Researcher: What surface of the target does this binder cover?

Modeller: A largely hydrophobic patch of helices, strands and loops on a bacterial OmpR/PhoB-type domain-containing protein, with several positively charged side chains. The binder is a helical minibinder of 85 residues.

Researcher: The target sequence is: MLFEAFLQRPGQLLSKAQLEDRLYAFDTEIDSNTIEVHVSRLRKKLGHDVIETSRGLGYRLGAA

The starting binder is: SIELKNALSALVNILKSQGGAESIVQFFDDLKGVEELPKEERKAAAADGLILAQIFENQYGSKLSKKEKKDVFKVEKLLKKIVKQ

Modeller: The binder's third helix supplies most of the interface, flanked by the second and fourth. All structures and binding effects here come from assessing computed models, not from measurement.

Researcher: How does K to V at binder position 69 affect affinity?

Modeller: This helix 4 lysine has no stable contact with the target. No discernible effect is predicted. Valine makes no stable contact either, which probably explains why. The parent sequence stands.

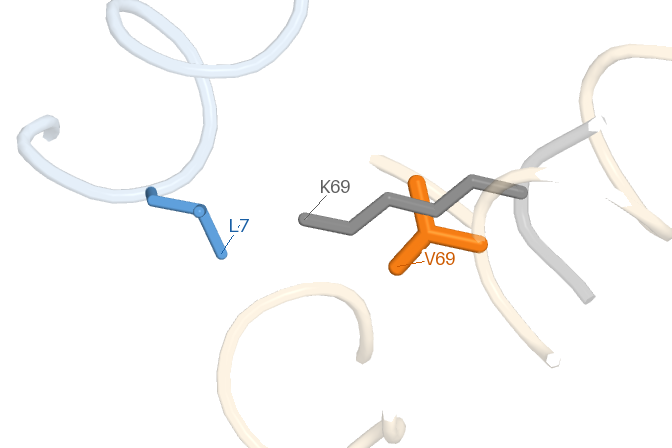
K to V at position 69 with target L7, showing the old side chain in gray, the new in orange and the target residue in blue. The close-ups each come from a single predicted structure, whose polar contacts are dashed; the description keeps to bonds found in a majority of the models.

Researcher: Is I to V at position 24 tolerated?

Modeller: In helix 2, I24 rests against target V50 and L61. Yes, predicted affinity is unchanged. Valine only grazes target L46 and V50, so close packing here seems dispensable. I24 stays.

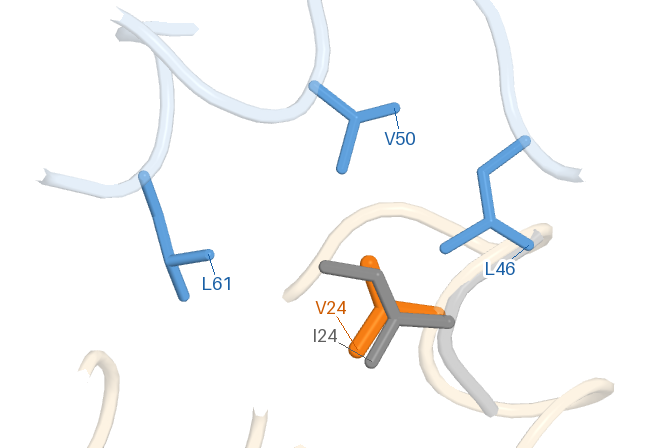
I to V at position 24, with target L46, V50 and L61.

Researcher: Is K to Q at position 84 favourable or unfavourable?

Modeller: Near the end of helix 4, K84 brushes target F26, D27 and T28. The mutation looks neutral in the model. Glutamine just reaches target D27, and there was probably little to lose. K84 stays.

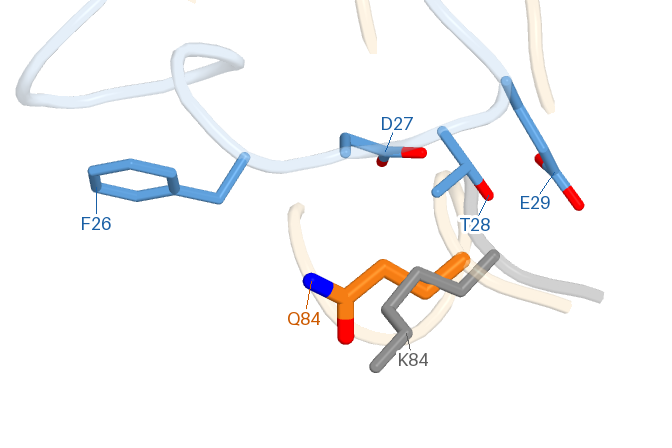
K to Q at position 84, with target F26, D27 and T28.

Researcher: What does S to V at position 23 do?

Modeller: This helix 2 serine touches target L46 and hydrogen-bonds to its backbone. Predicted affinity decreases, so serine stays. The mutant cannot be placed reliably, leaving its contacts unknown, though losing the hydroxyl is a plausible cause.

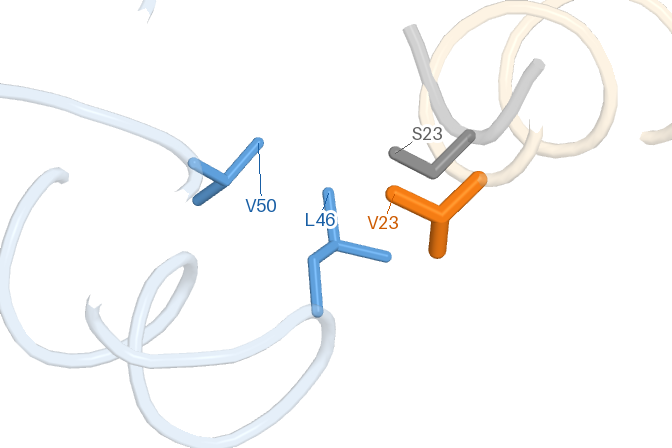
S to V at position 23, with target L46 and V50.

Researcher: Is Q to L at position 54 tolerated without loss of affinity?

Modeller: In helix 3, Q54 lies against target L19 and R22. Yes, and predicted affinity even improves. Leucine keeps both contacts, while binder E76 gains a salt bridge to target R22. A nonpolar side chain probably better suits the target leucine and the arginine's hydrocarbon stem. This mutant becomes the parent sequence.

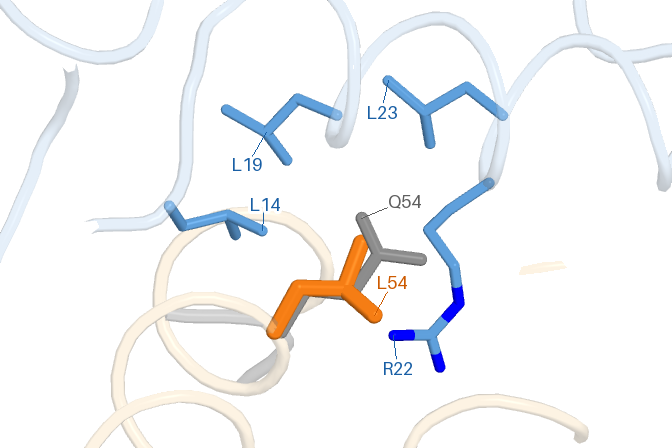
Q to L at position 54, with target L19, R22 and L23.

Researcher: Does E to Q at position 76 help or hurt?

Modeller: E76, in helix 4, forms that bridge to target R22. Neither; the prediction is neutral. Glutamine hardly reaches the arginine, suggesting the bridge adds little. E76 stays.

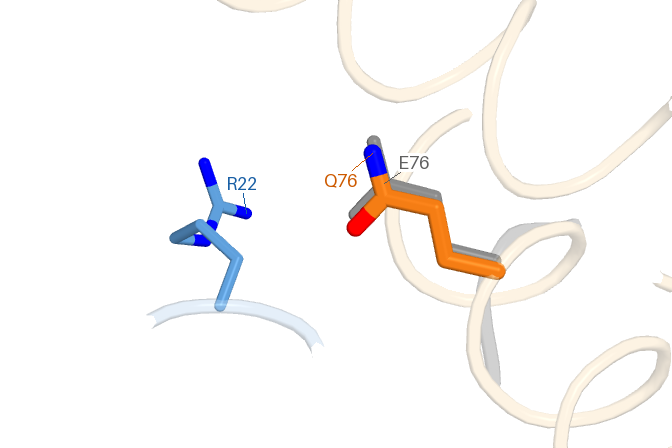
E to Q at position 76, with target R22.

Researcher: How does I to A at position 51 affect affinity?

Modeller: Binder I51, in helix 3, leans on target H38. Predicted affinity decreases sharply, so isoleucine stays. The model gives no trustworthy arrangement for this mutant, but shortening so central a side chain may leave a cavity.

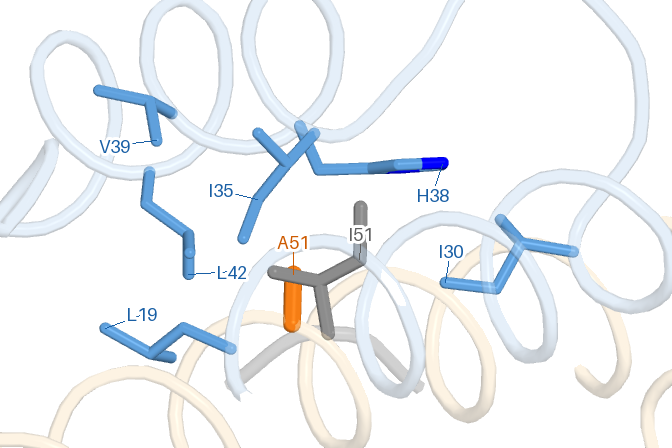
I to A at position 51, with target L19, I35, H38 and L42.

Researcher: Is A to Q at position 47 tolerated?

Modeller: A47, one turn earlier, also touches target H38. No, some predicted affinity is lost. Glutamine keeps that contact and new packing appears elsewhere, but binder S23 loses its hold on target L46, and binder F27 leaves target L42. The polar amide may fit poorly and shift helix 2. The mutation is dropped.

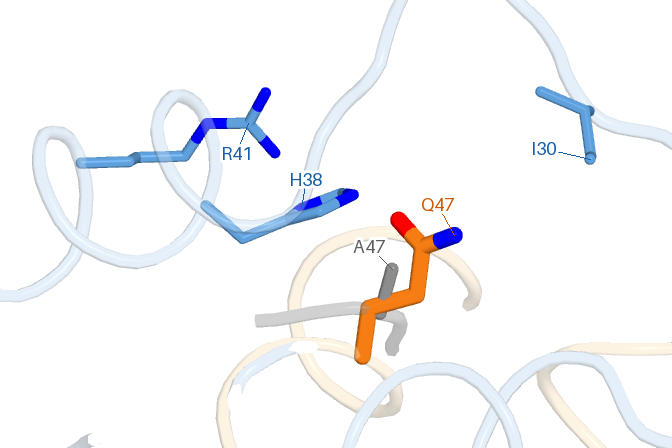
A to Q at position 47, with target I30, H38 and R41.

Researcher: Is E to W at position 57 favourable or unfavourable?

Modeller: E57, in helix 3, forms a salt bridge with target R22. The prediction is unfavourable. Tryptophan reaches target F3, F6 and L7 and hydrogen-bonds to the F3 backbone, but binder F27, L50 and L52 lose contact with target K45, L23 and L46, respectively. Accommodating the ring probably disturbs the main interface. E57 stays.

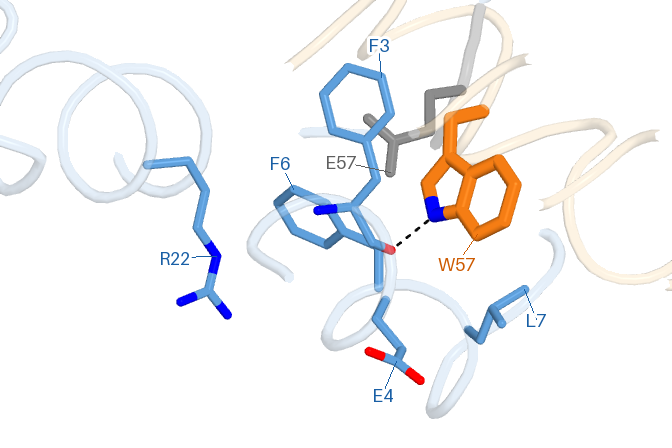
E to W at position 57, with target F3, F6, L7 and R22.

Researcher: What is the effect of A to M at position 47?

Modeller: The alanine touches only target H38. Predicted affinity increases. Methionine keeps that contact and extends to target L23. Unlike glutamine, it offers length with a nonpolar tip, which likely suits the leucine. This mutant becomes the parent sequence.

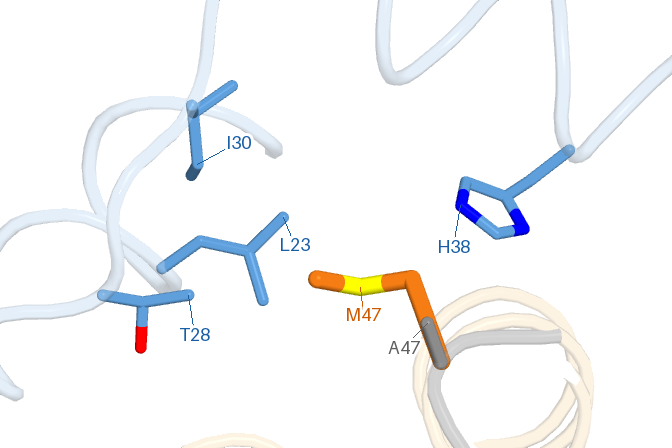
A to M at position 47, with target L23, I30 and H38.

Researcher: Can the binder tolerate Q to V at position 59?

Modeller: Q59, late in helix 3, contacts target Q12 and L61 and hydrogen-bonds to the L61 backbone. No, modelled affinity falls. Valine touches target R60 instead, while binder I51 loses target I35 and binder K84 loses a hydrogen bond to the backbone of target F26. Glutamine's reach and amide probably matter, and it stays.

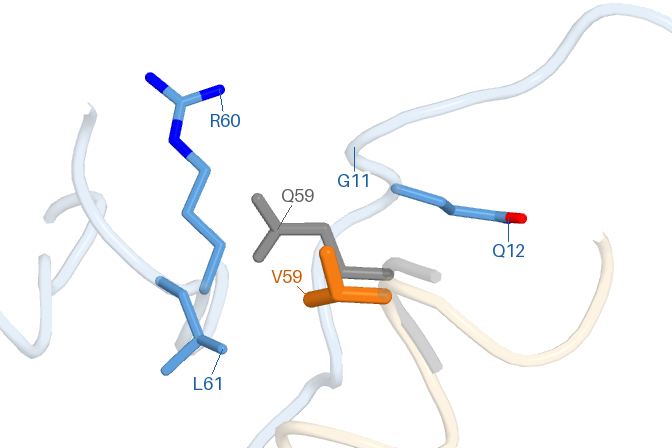
Q to V at position 59, with target Q12, R60 and L61.

Researcher: Is K to A at position 80 favourable or unfavourable?

Modeller: K80, in helix 4, sits against target F26. The prediction is strongly favourable. Alanine still touches that ring, now joined by binder F73 and E76, and binder V83 meets target T28. Removing a long, charged side chain seems to let helix 4 settle closer. This mutant becomes the parent sequence.

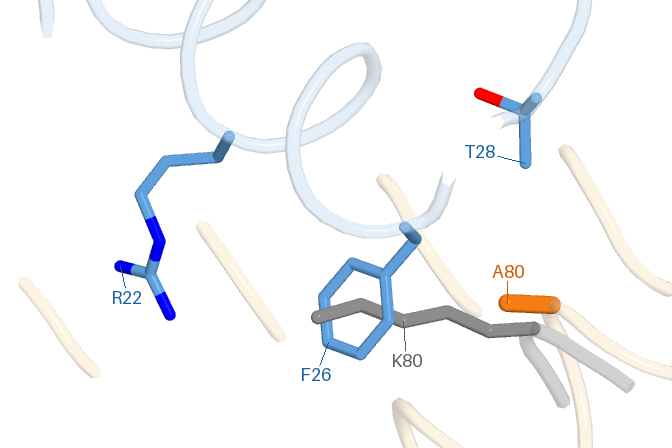
K to A at position 80, with target R22, F26 and T28.

Researcher: How does L to Y at position 54 affect affinity?

Modeller: L54 now nestles among target L19, R22 and L23. Predicted affinity decreases. Tyrosine keeps those neighbours and adds target F26, but binder L52 loses contact with target I51. The site appears to prefer a nonpolar side chain of moderate size. Leucine stays.

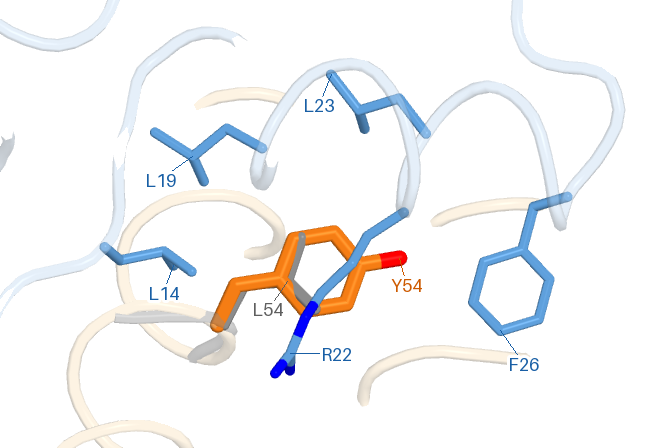
L to Y at position 54, with target L19, R22, L23 and F26.

Researcher: Is E to A at position 57 tolerated?

Modeller: The glutamate still pairs with target R22. Yes, computed affinity is about the same. Alanine makes no lasting contact, and binder E76 also loses its bridge to that arginine. Tryptophan's penalty therefore probably reflects bulk more than lost charge. The parent sequence stands.

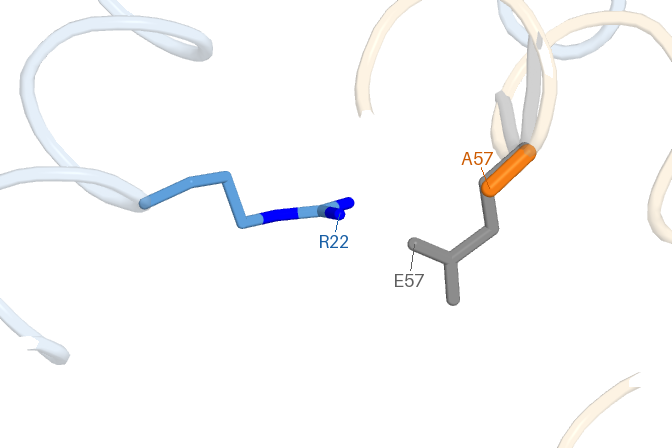
E to A at position 57, with target R22.

Researcher: Does D to L at position 48 help or hurt?

Modeller: D48, in helix 3, forms salt bridges with target R41 and K45, hydrogen-bonds to target H38 and touches target L42. The mutation is predicted to hurt. Leucine lies against the same residues without the polar bonds, and binder F27 and M47 lose target L42 and L23, respectively. This basic patch likely prefers a carboxylate. D48 stays.

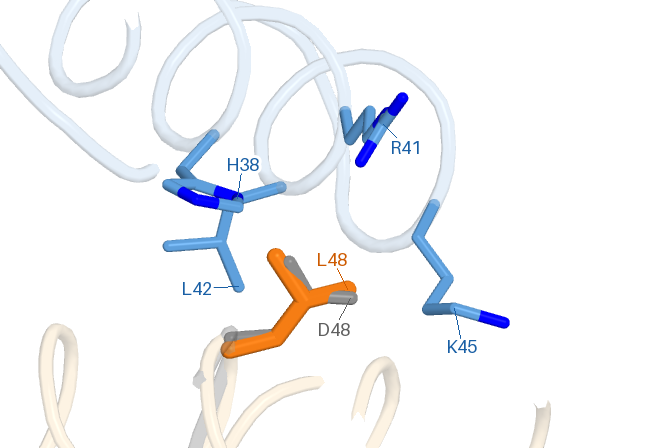
D to L at position 48, with target H38, R41, L42 and K45.

Researcher: What does M to S at position 47 do?

Modeller: M47 spans target L23 and H38. Predicted affinity decreases greatly. Serine touches target I30 and H38 but not L23, again suggesting that nonpolar reach counts here. Methionine stays.

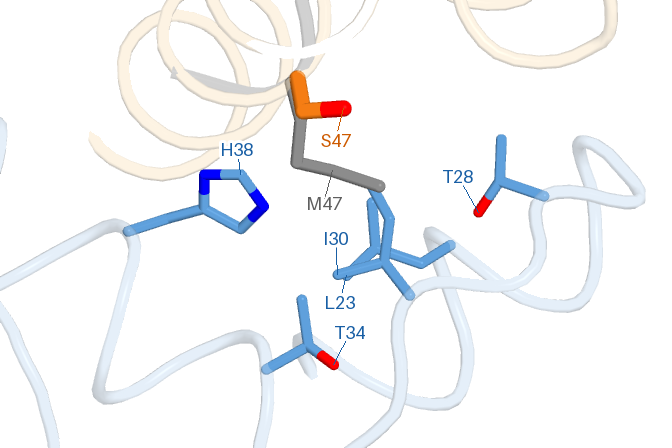
M to S at position 47, with target L23, I30 and H38.

Researcher: Which design ranks best overall?

Modeller: The one combining Q to L at position 54, A to M at position 47 and K to A at position 80. Its modelled interface is confident, and it is predicted to bind far better than the start.

Its sequence is: SIELKNALSALVNILKSQGGAESIVQFFDDLKGVEELPKEERKAAAMDGLILALIFENQYGSKLSKKEKKDVFKVEKLLAKIVKQ

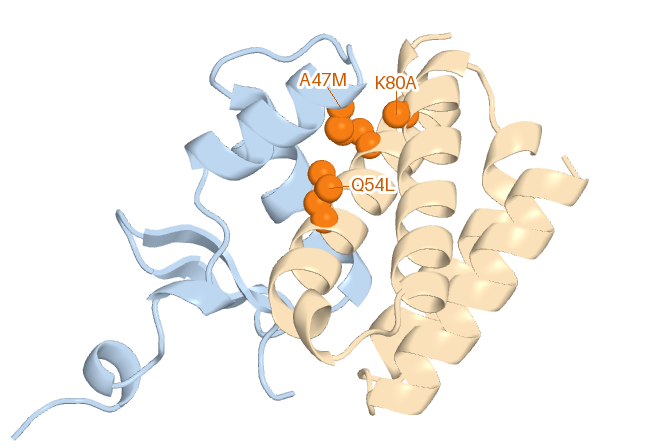
The final complex, with the target in pale blue, the binder in pale orange and the side chains that differ from the start as orange spheres.

Researcher: What does this target want from a binder?

Modeller: The predictions favour a hydrophobic face on helix 3: methionine at 47 reaching target L23, isoleucine at 51 against target L19, I35 and H38, and leucine at 54 beside target L19, R22 and L23. Binder F27, L52 and I55 extend that packing, though no mutant tests them. On helix 4, a small alanine at 80 suits target F26.

They also favour specific polar partners: aspartate at 48 for target R41 and K45, and glutamine at 59 for the backbone of target L61. Serine beats valine at 23, although its hydrogen bond is absent from the final model. Salt bridges to target R22 look optional, and the mutations at 24, 69 and 84 make little difference.

The models advise against glutamine or serine at 47, replacing the acid at 48 with leucine, shrinking 51, and bulky aromatics at 54 or 57, where added contacts come with lost packing elsewhere.